Substitutions in a minibinder against a grass AB hydrolase-1 domain-containing protein

The target is an AB hydrolase-1 domain-containing protein from Poaceae, possibly just one domain of it.

Target sequence: MTTVEAFHGDVYDLTFGLGADHPPTAVALRKEFQRIILYQQSRQEDSALASILLRPWPTALSTARFTGDDGGVESVIDRVRRVYIKTASDRMVQPEQQEAMIRRWPPSKVMVMDTDHSPFFSAPELLFNLILKSL

Starting binder sequence: SRRSRLRRARVDAGPGMTKDMFRAWVARVKRANERAPTPESTDLVEALEEAADEYDGSGEFEIR

The predicted pose of the binder on its target:
Amino acid sequence: MTTVEAFHGDVYDLTFGLGADHPPTAVALRKEFQRIILYQQSRQEDSALASILLRPWPTALSTARFTGDDGGVESVIDRVRRVYIKTASDRMVQPEQQEAMIRRWPPSKVMVMDTDHSPFFSAPELLFNLILKSL
Amino acid sequence: SRRSRLRRARVDAGPGMTKDMFRAWVARVKRANERAPTPESTDLVEALEEAADEYDGSGEFEIR
């Protein structure tokens, strides 16, 4: 499952690193959509900085499946607690998508933040404190 | 790791978080921690600094 399906394809820029005759190799949100999708609850200077720092990500990550849903990987990470932090105002990964991910790959703990996609910017100290409590 | 647990925690930050973004967050929370530090919060700041140095941009990192 990819977050691209939450918004129509017109919000993305594609990179064809292998040429126009091959599938795209990287994807990025178009600049004009970055704030409204990723940072709509972040301070404007933080969202501007984040947009400058944002880099295209490989399409393999956009289409990759979670490997933790096979038995072998789970046995290796049984001692690693997984914490899923729900982002209730997230426009990149909608709440119903987050719930579906949680049902498919149940974490050890679910925490909820009322933030955009980027609690690192929109609620940095709250995020830190939630992680601290979960350890 | 010598923290209160022997197990590590894995955090999935999703695609699009760069190393520079991660470092900016860690710097911010480190500064906030200096106003009211505890041994546990200081250990977490240090673990996050290590995680930021090793972060490869994949969207996942470990707290050790």

Every structure here is a computed model of binder and target, and every outcome is a prediction drawn from those models, not a measurement.

The first trial changes binder leucine 44 to valine. Once this substitution is introduced, the design is predicted to bind more tightly. On the binder's second helix, Leu44 lies against target Phe128, Ile131 and Leu132. The shorter valine trades Ile131 for target Leu135, and binder Thr18 gains a hydrogen bond to the backbone of target Leu53. A smaller nonpolar side chain may let the binder settle differently on this hydrophobic surface. The variant becomes the template, the best design so far, on which further substitutions are made.

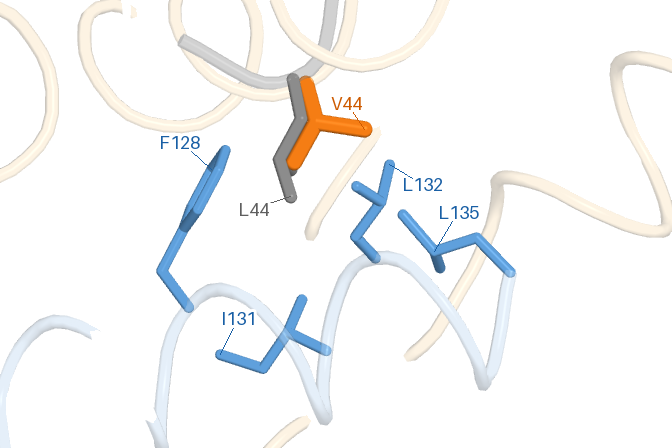
Leucine 44 to valine, with the old side chain in gray, the new one in orange, and target Phe128, Ile131, Leu132 and Leu135 in blue. Dashes in these pictures mark polar contacts in a single prediction; the description keeps to bonds found in a majority of the models.

The aspartate 12 to proline variant is expected to leave the binder about as able to bind the target. Asp12, in the binder's first strand, only grazes target Tyr84, whereas proline rests against it. The fuller contact brings no apparent advantage, and the template keeps aspartate.

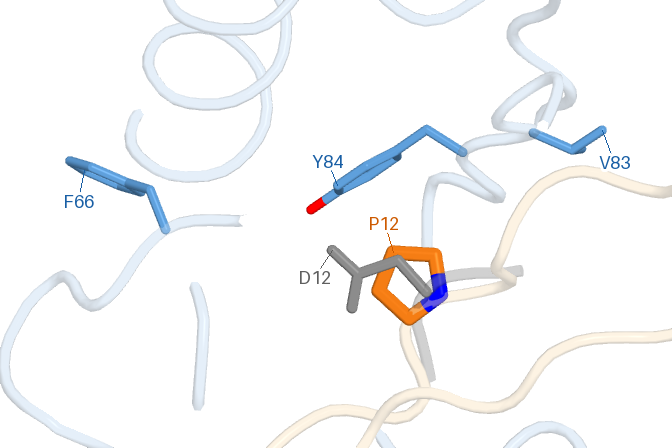
Aspartate 12 to proline, with target Phe66, Val83 and Tyr84.

Changing glutamate 40 to lysine yields a binder predicted to grip the target about as firmly as the template. Both side chains touch target Leu132 from the second helix, and lysine adds hydrogen bonds to the backbone of target Leu132 and Leu135. These may merely replace bonds to water. The substitution is not carried forward.

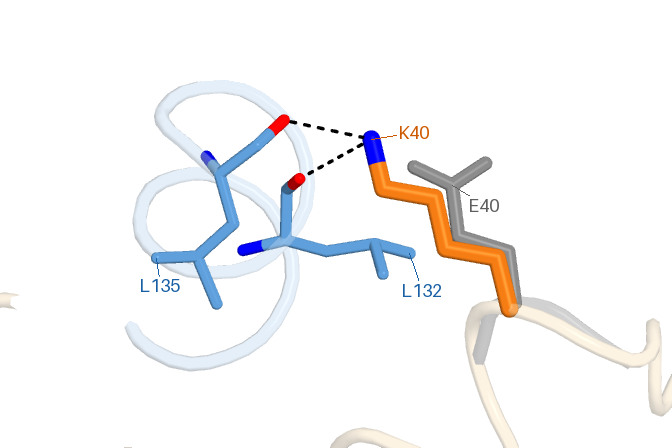
Glutamate 40 to lysine, with target Leu132 and Leu135.

Consider valine 44 to phenylalanine. Relative to the template, the predicted affinity is lowered. The ring keeps valine's contacts with target Phe128, Leu132 and Leu135 and also reaches Ile131, but binder Thr18 loses its hydrogen bond to target Leu53. The extra bulk may disturb how the binder sits, so touching more residues need not mean a better fit. Valine stays.

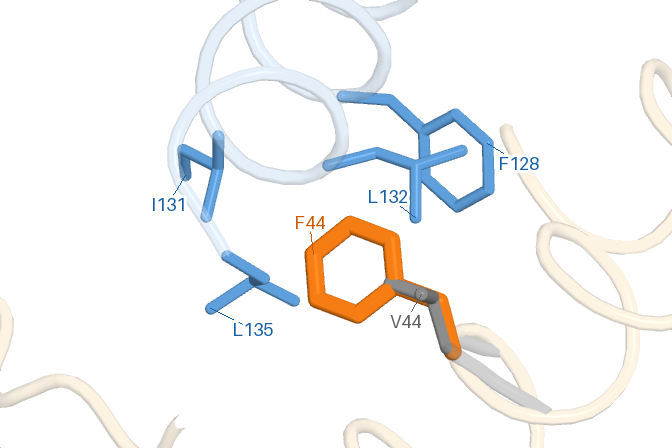
Valine 44 to phenylalanine, with target Phe128, Ile131, Leu132 and Leu135.

Modelled binding after changing glutamate 60 to leucine is about the same. Neither residue makes a lasting contact with the target from this spot in the binder's second strand. A salt bridge appears elsewhere, between binder Arg35 and target Glu125, without evident benefit. The template is unchanged.

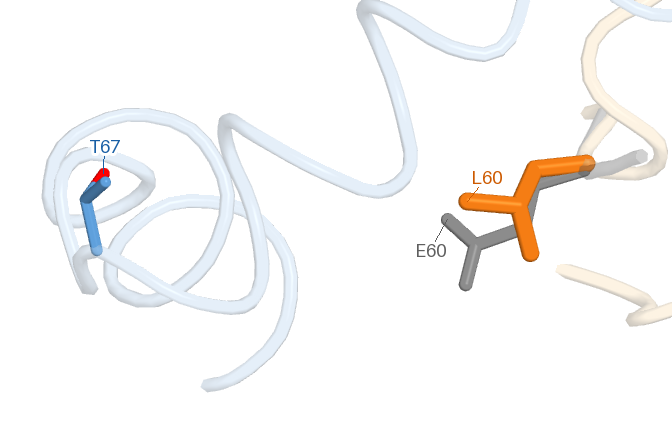
Glutamate 60 to leucine, with target Thr67.

The methionine 21 to lysine form of the binder is predicted to grip the target far less tightly. From the first helix, Met21 nestles among target Ala50, Leu53, Leu54 and Phe121. Lysine retains only Phe121, the binder shifts, and its Thr18 loses hold of target Leu53 and Leu54. Both side chains are long and flexible, but lysine ends in a charge, which is probably too costly to bury in this nonpolar pocket. Methionine stays.

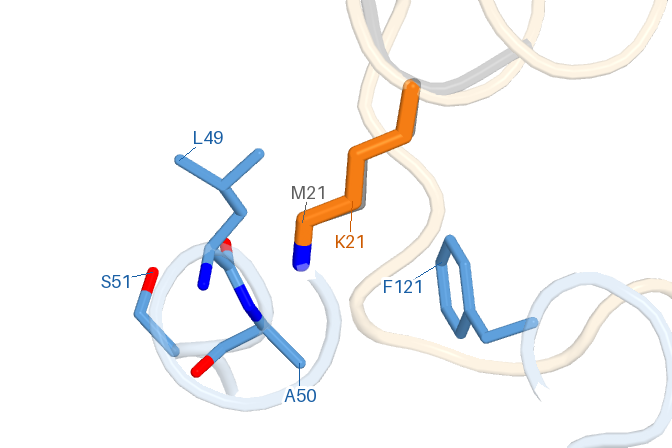
Methionine 21 to lysine, with the old binder overlaid on the new pose, beside target Leu49, Ala50, Ser51 and Phe121.

Once valine 29 is changed to phenylalanine, the design becomes a far weaker binder in the prediction. Either residue meets target Phe128 from the first helix, but with phenylalanine, binder Ala32 loses contact with target Glu125. The larger ring plausibly props this part of the helix away from the target. The template keeps Val29.

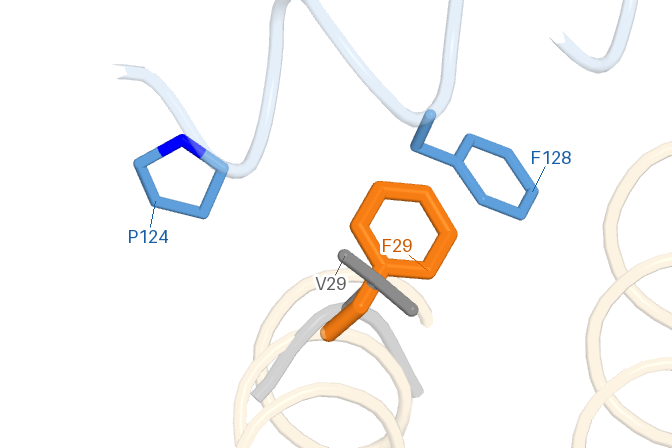
Valine 29 to phenylalanine, with target Pro124 and Phe128.

The leucine 48 to aspartate variant is expected to leave the binder far less able to bind the target. Leu48, on the binder's second helix, leans on target Phe128. The variant cannot be placed reliably on the target, so its contacts are unknown. A likely explanation is that a short, charged side chain spoils the hydrophobic packing around that ring. Leucine is retained.

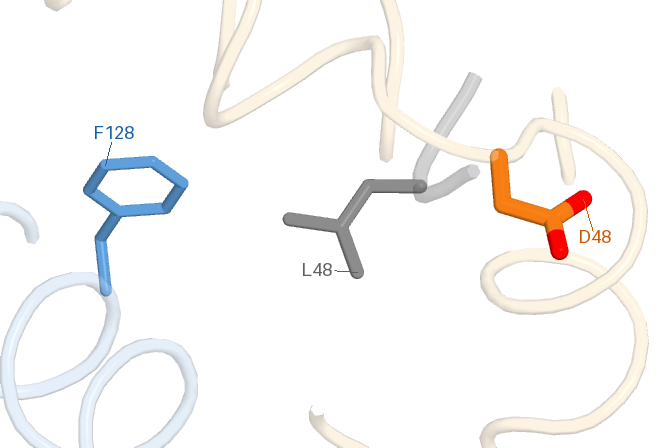
Leucine 48 to aspartate, with the variant overlaid on the earlier design's pose, beside target Phe128.

Changing valine 29 to asparagine yields a binder predicted to grip the target less firmly than the template. Asparagine still touches target Phe128, but binder Ala32 again parts from target Glu125. Asparagine is close to valine in size, so bulk alone is unlikely to explain both results here. The position seems to need a side chain that is both compact and nonpolar, and valine remains.

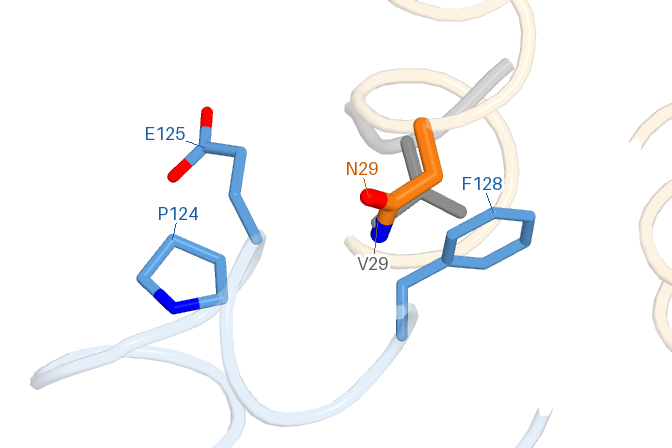
Valine 29 to asparagine, with target Pro124, Glu125 and Phe128.

Consider alanine 36 to aspartate. Relative to the template, the computed affinity is neither clearly raised nor lowered. This position lies in the loop between the binder's helices, and neither residue steadily touches the target. The new charge can presumably stay in water at little cost. The substitution is set aside.

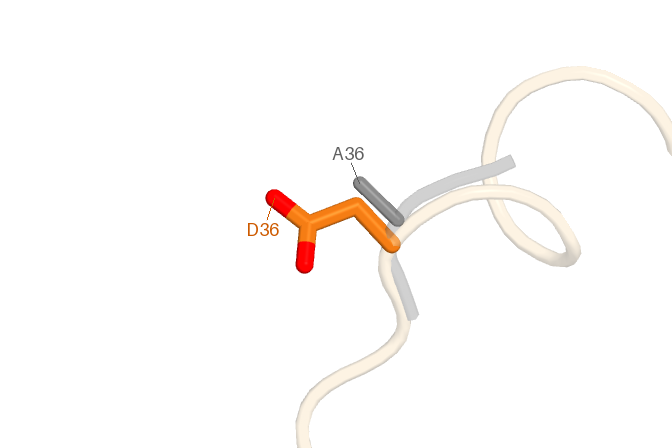
Alanine 36 to aspartate, with no target residue near enough to be drawn.

Predicted binding after changing arginine 28 to glutamate is weaker. Arg28, on the binder's first helix, forms a salt bridge with target Asp46 and lies against target Pro124. Glutamate keeps the proline contact but loses the bridge, and binder Thr18 lets go of target Leu53 and Arg55. Replacing a complementary charge with one that repels aspartate probably accounts for the loss. Arginine stays.

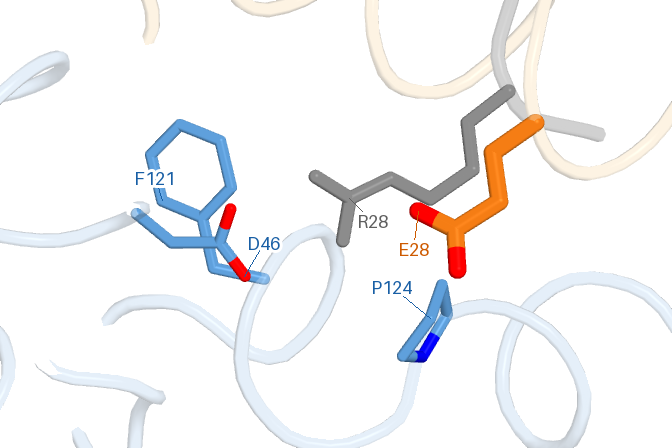
Arginine 28 to glutamate, with target Asp46, Phe121 and Pro124.

The glycine 16 to asparagine form of the binder is modelled as gripping the target less tightly. Gly16, in the loop before the binder's first helix, just brushes target Leu54, while asparagine presses against target Leu54 and Trp57. Elsewhere, binder Arg35 pairs with target Glu125, but binder Thr18 loses its hydrogen bond and binder Arg28 comes near the like charge of target Arg43. Glycine may allow a loop shape that seats the helix better, and the template keeps it.

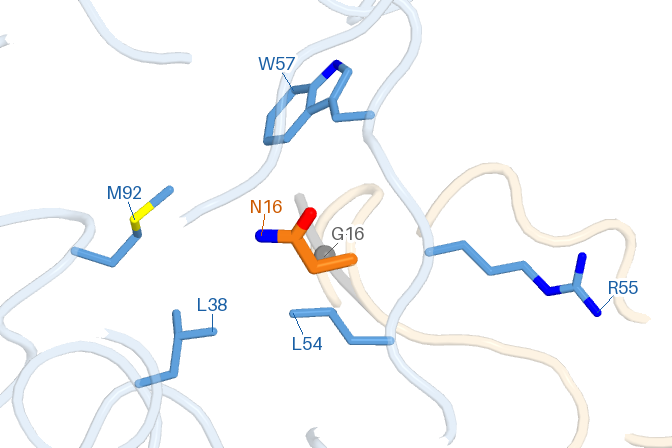
Glycine 16 to asparagine, with target Leu38, Leu54, Arg55, Trp57 and Met92.

Once phenylalanine 61 is changed to leucine, the design is predicted to become a weaker binder. Phe61 reaches from the binder's second strand to target Phe120, whereas leucine finds no stable partner on the target. Being hydrophobic is apparently not enough here, and the ring's reach or flat shape may matter. Phenylalanine is retained.

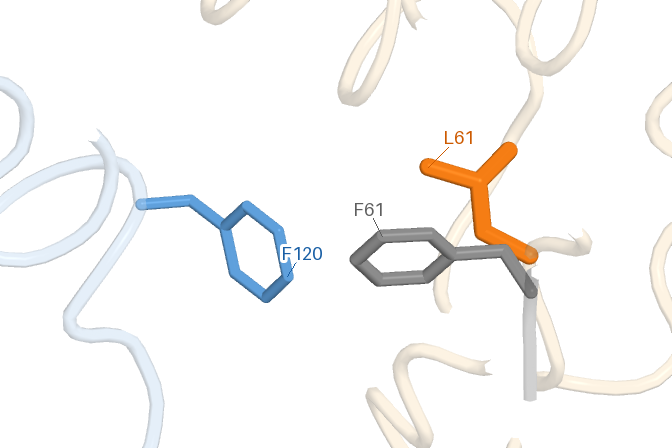
Phenylalanine 61 to leucine, with target Phe120.

The leucine 48 to tyrosine variant is expected to leave the binder far less able to bind the target. Leucine sits against target Phe128, but tyrosine gives no dependable model of the complex from which to read new contacts. Since both a small charged residue and a large aromatic one fare badly, the site probably needs leucine's combination of moderate size and nonpolarity, whether for the interface or for the binder's own fold. Leucine stays.

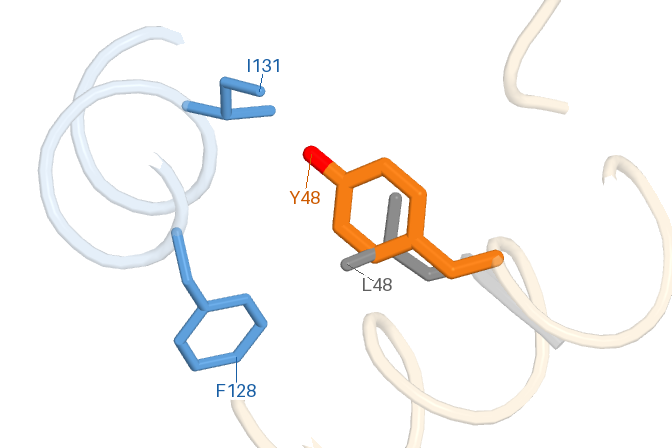
Leucine 48 to tyrosine, with target Phe128 and Ile131.

Changing valine 45 to glutamine yields a binder predicted to grip the target far less firmly than the template. Val45, on the binder's second helix, fits against target Phe128, which glutamine hardly contacts. The binder moves, gaining the salt bridge from its Arg35 to target Glu125 and losing its Thr18 hydrogen bond. A longer, polar side chain seems ill suited to the hydrophobic cluster around this ring. The template keeps Val45.

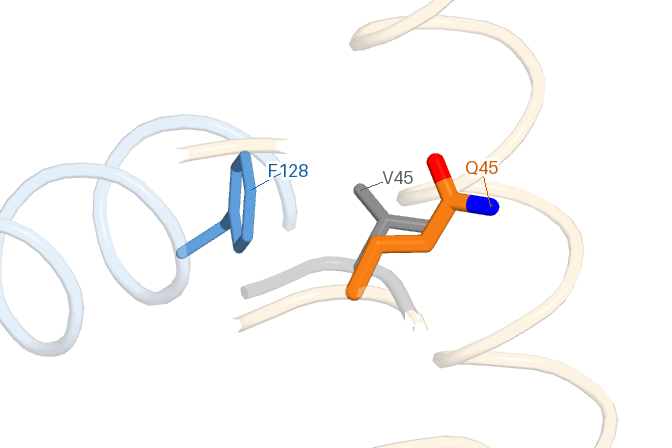
Valine 45 to glutamine, with target Phe128.

Consider alanine 24 to leucine. Relative to the template, the predicted affinity is raised. Ala24, on the binder's first helix, scarcely reaches target Leu53. Leucine extends to target Leu49 and Phe121, and binder Arg35 forms its salt bridge with target Glu125. That bridge also appears in variants that bring no gain, so the likelier cause is leucine filling nonpolar space beside binder Met21. This design, carrying Leu24 and Val44, becomes the template.

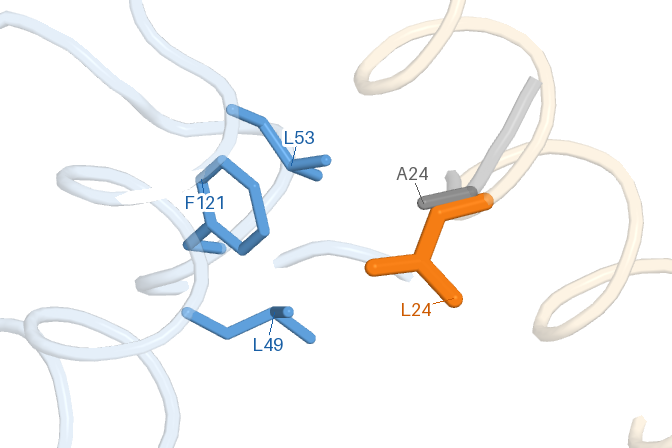
Alanine 24 to leucine, with target Leu49, Leu53 and Phe121.

Modelled binding after changing both aspartate 12 to alanine and glycine 57 to valine is weaker. In this template, binder Asp12 rests against target Tyr84, a contact that alanine loses. Binder Gly57, in a loop, has no steady target partner, while valine there meets target Leu61. Binder Phe22 gains contact with target Phe120, but binder Leu24 loses target Phe121. The cost could come from the strand, the stiffer loop or both, and this trial cannot separate them. Neither substitution is kept.

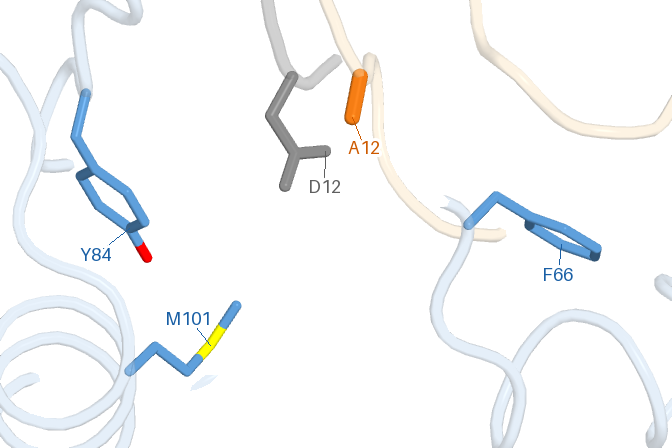
Aspartate 12 to alanine, with target Phe66, Tyr84 and Met101.

The form of the binder combining alanine 13 to isoleucine with valine 44 to leucine is predicted to grip the target more tightly than the template. Just past the binder's first strand, Ala13 touches target Phe120, and isoleucine adds target Ile85. Binder Leu44 keeps target Phe128 and Leu132 while exchanging Leu135 for Ile131. Binder Asp12 gains a salt bridge with target Arg65 and a backbone hydrogen bond with target Val83, and binder Arg7 settles against target Arg81. In return, binder Thr18 loses target Leu53 and Arg55, and binder Leu24 loses target Leu49. Isoleucine may help anchor the strand, but neither substitution is tried alone on this template, so the gain belongs to the pair. Both are carried forward.

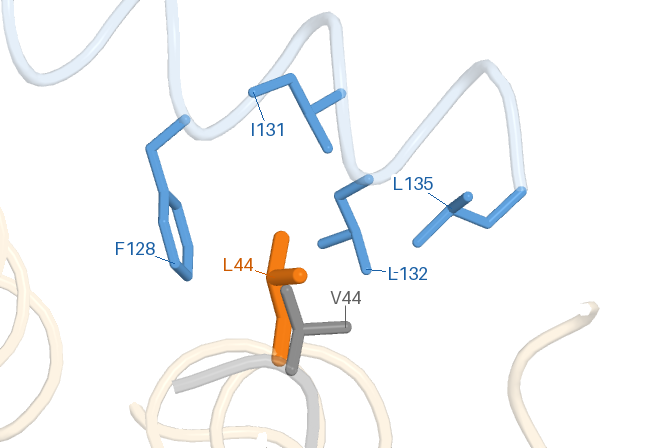
Valine 44 to leucine, with target Phe128, Ile131, Leu132 and Leu135.

This design is the best overall, with a confidently modelled interface and far stronger predicted binding than the start. Because position 44 has returned to leucine, it differs from the starting binder only by alanine 13 to isoleucine and alanine 24 to leucine.

Final binder sequence: SRRSRLRRARVDIGPGMTKDMFRLWVARVKRANERAPTPESTDLVEALEEAADEYDGSGEFEIR

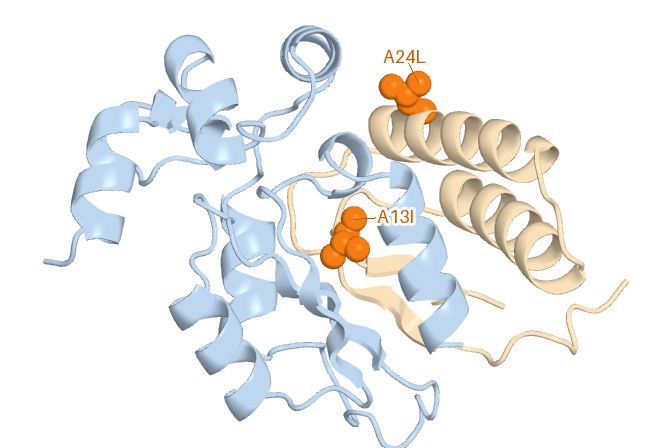
The whole final complex, with the target in pale blue, the binder in pale orange and the side chains that differ from the start as orange spheres.

The predictions favor a binder that surrounds target Phe128 with closely fitted nonpolar side chains: valine at positions 29 and 45, leucine at 48, and leucine or valine at 44. Binder Trp25, which no trial varies, spans from there to target Phe120. On the neighboring hydrophobic surface, they favor methionine at binder position 21 among target Ala50, Leu53, Leu54 and Phe121, leucine over alanine at binder position 24, and phenylalanine over leucine at 61. Binder Ile13, against target Ile85 and Phe120, is supported only as part of a pair.

Around this core, the predictions favor binder Arg28 opposite target Asp46 and glycine at binder position 16. The best model also pairs the backbone of binder Arg10 and Asp12 with target Arg81, Val83 and Ile85. Substitutions at binder positions 36, 40 and 60 make little predicted difference. The changes to avoid are charged or polar side chains at binder positions 21, 29, 45 and 48, aromatic bulk at 29, 44 and 48, and a negative charge at 28.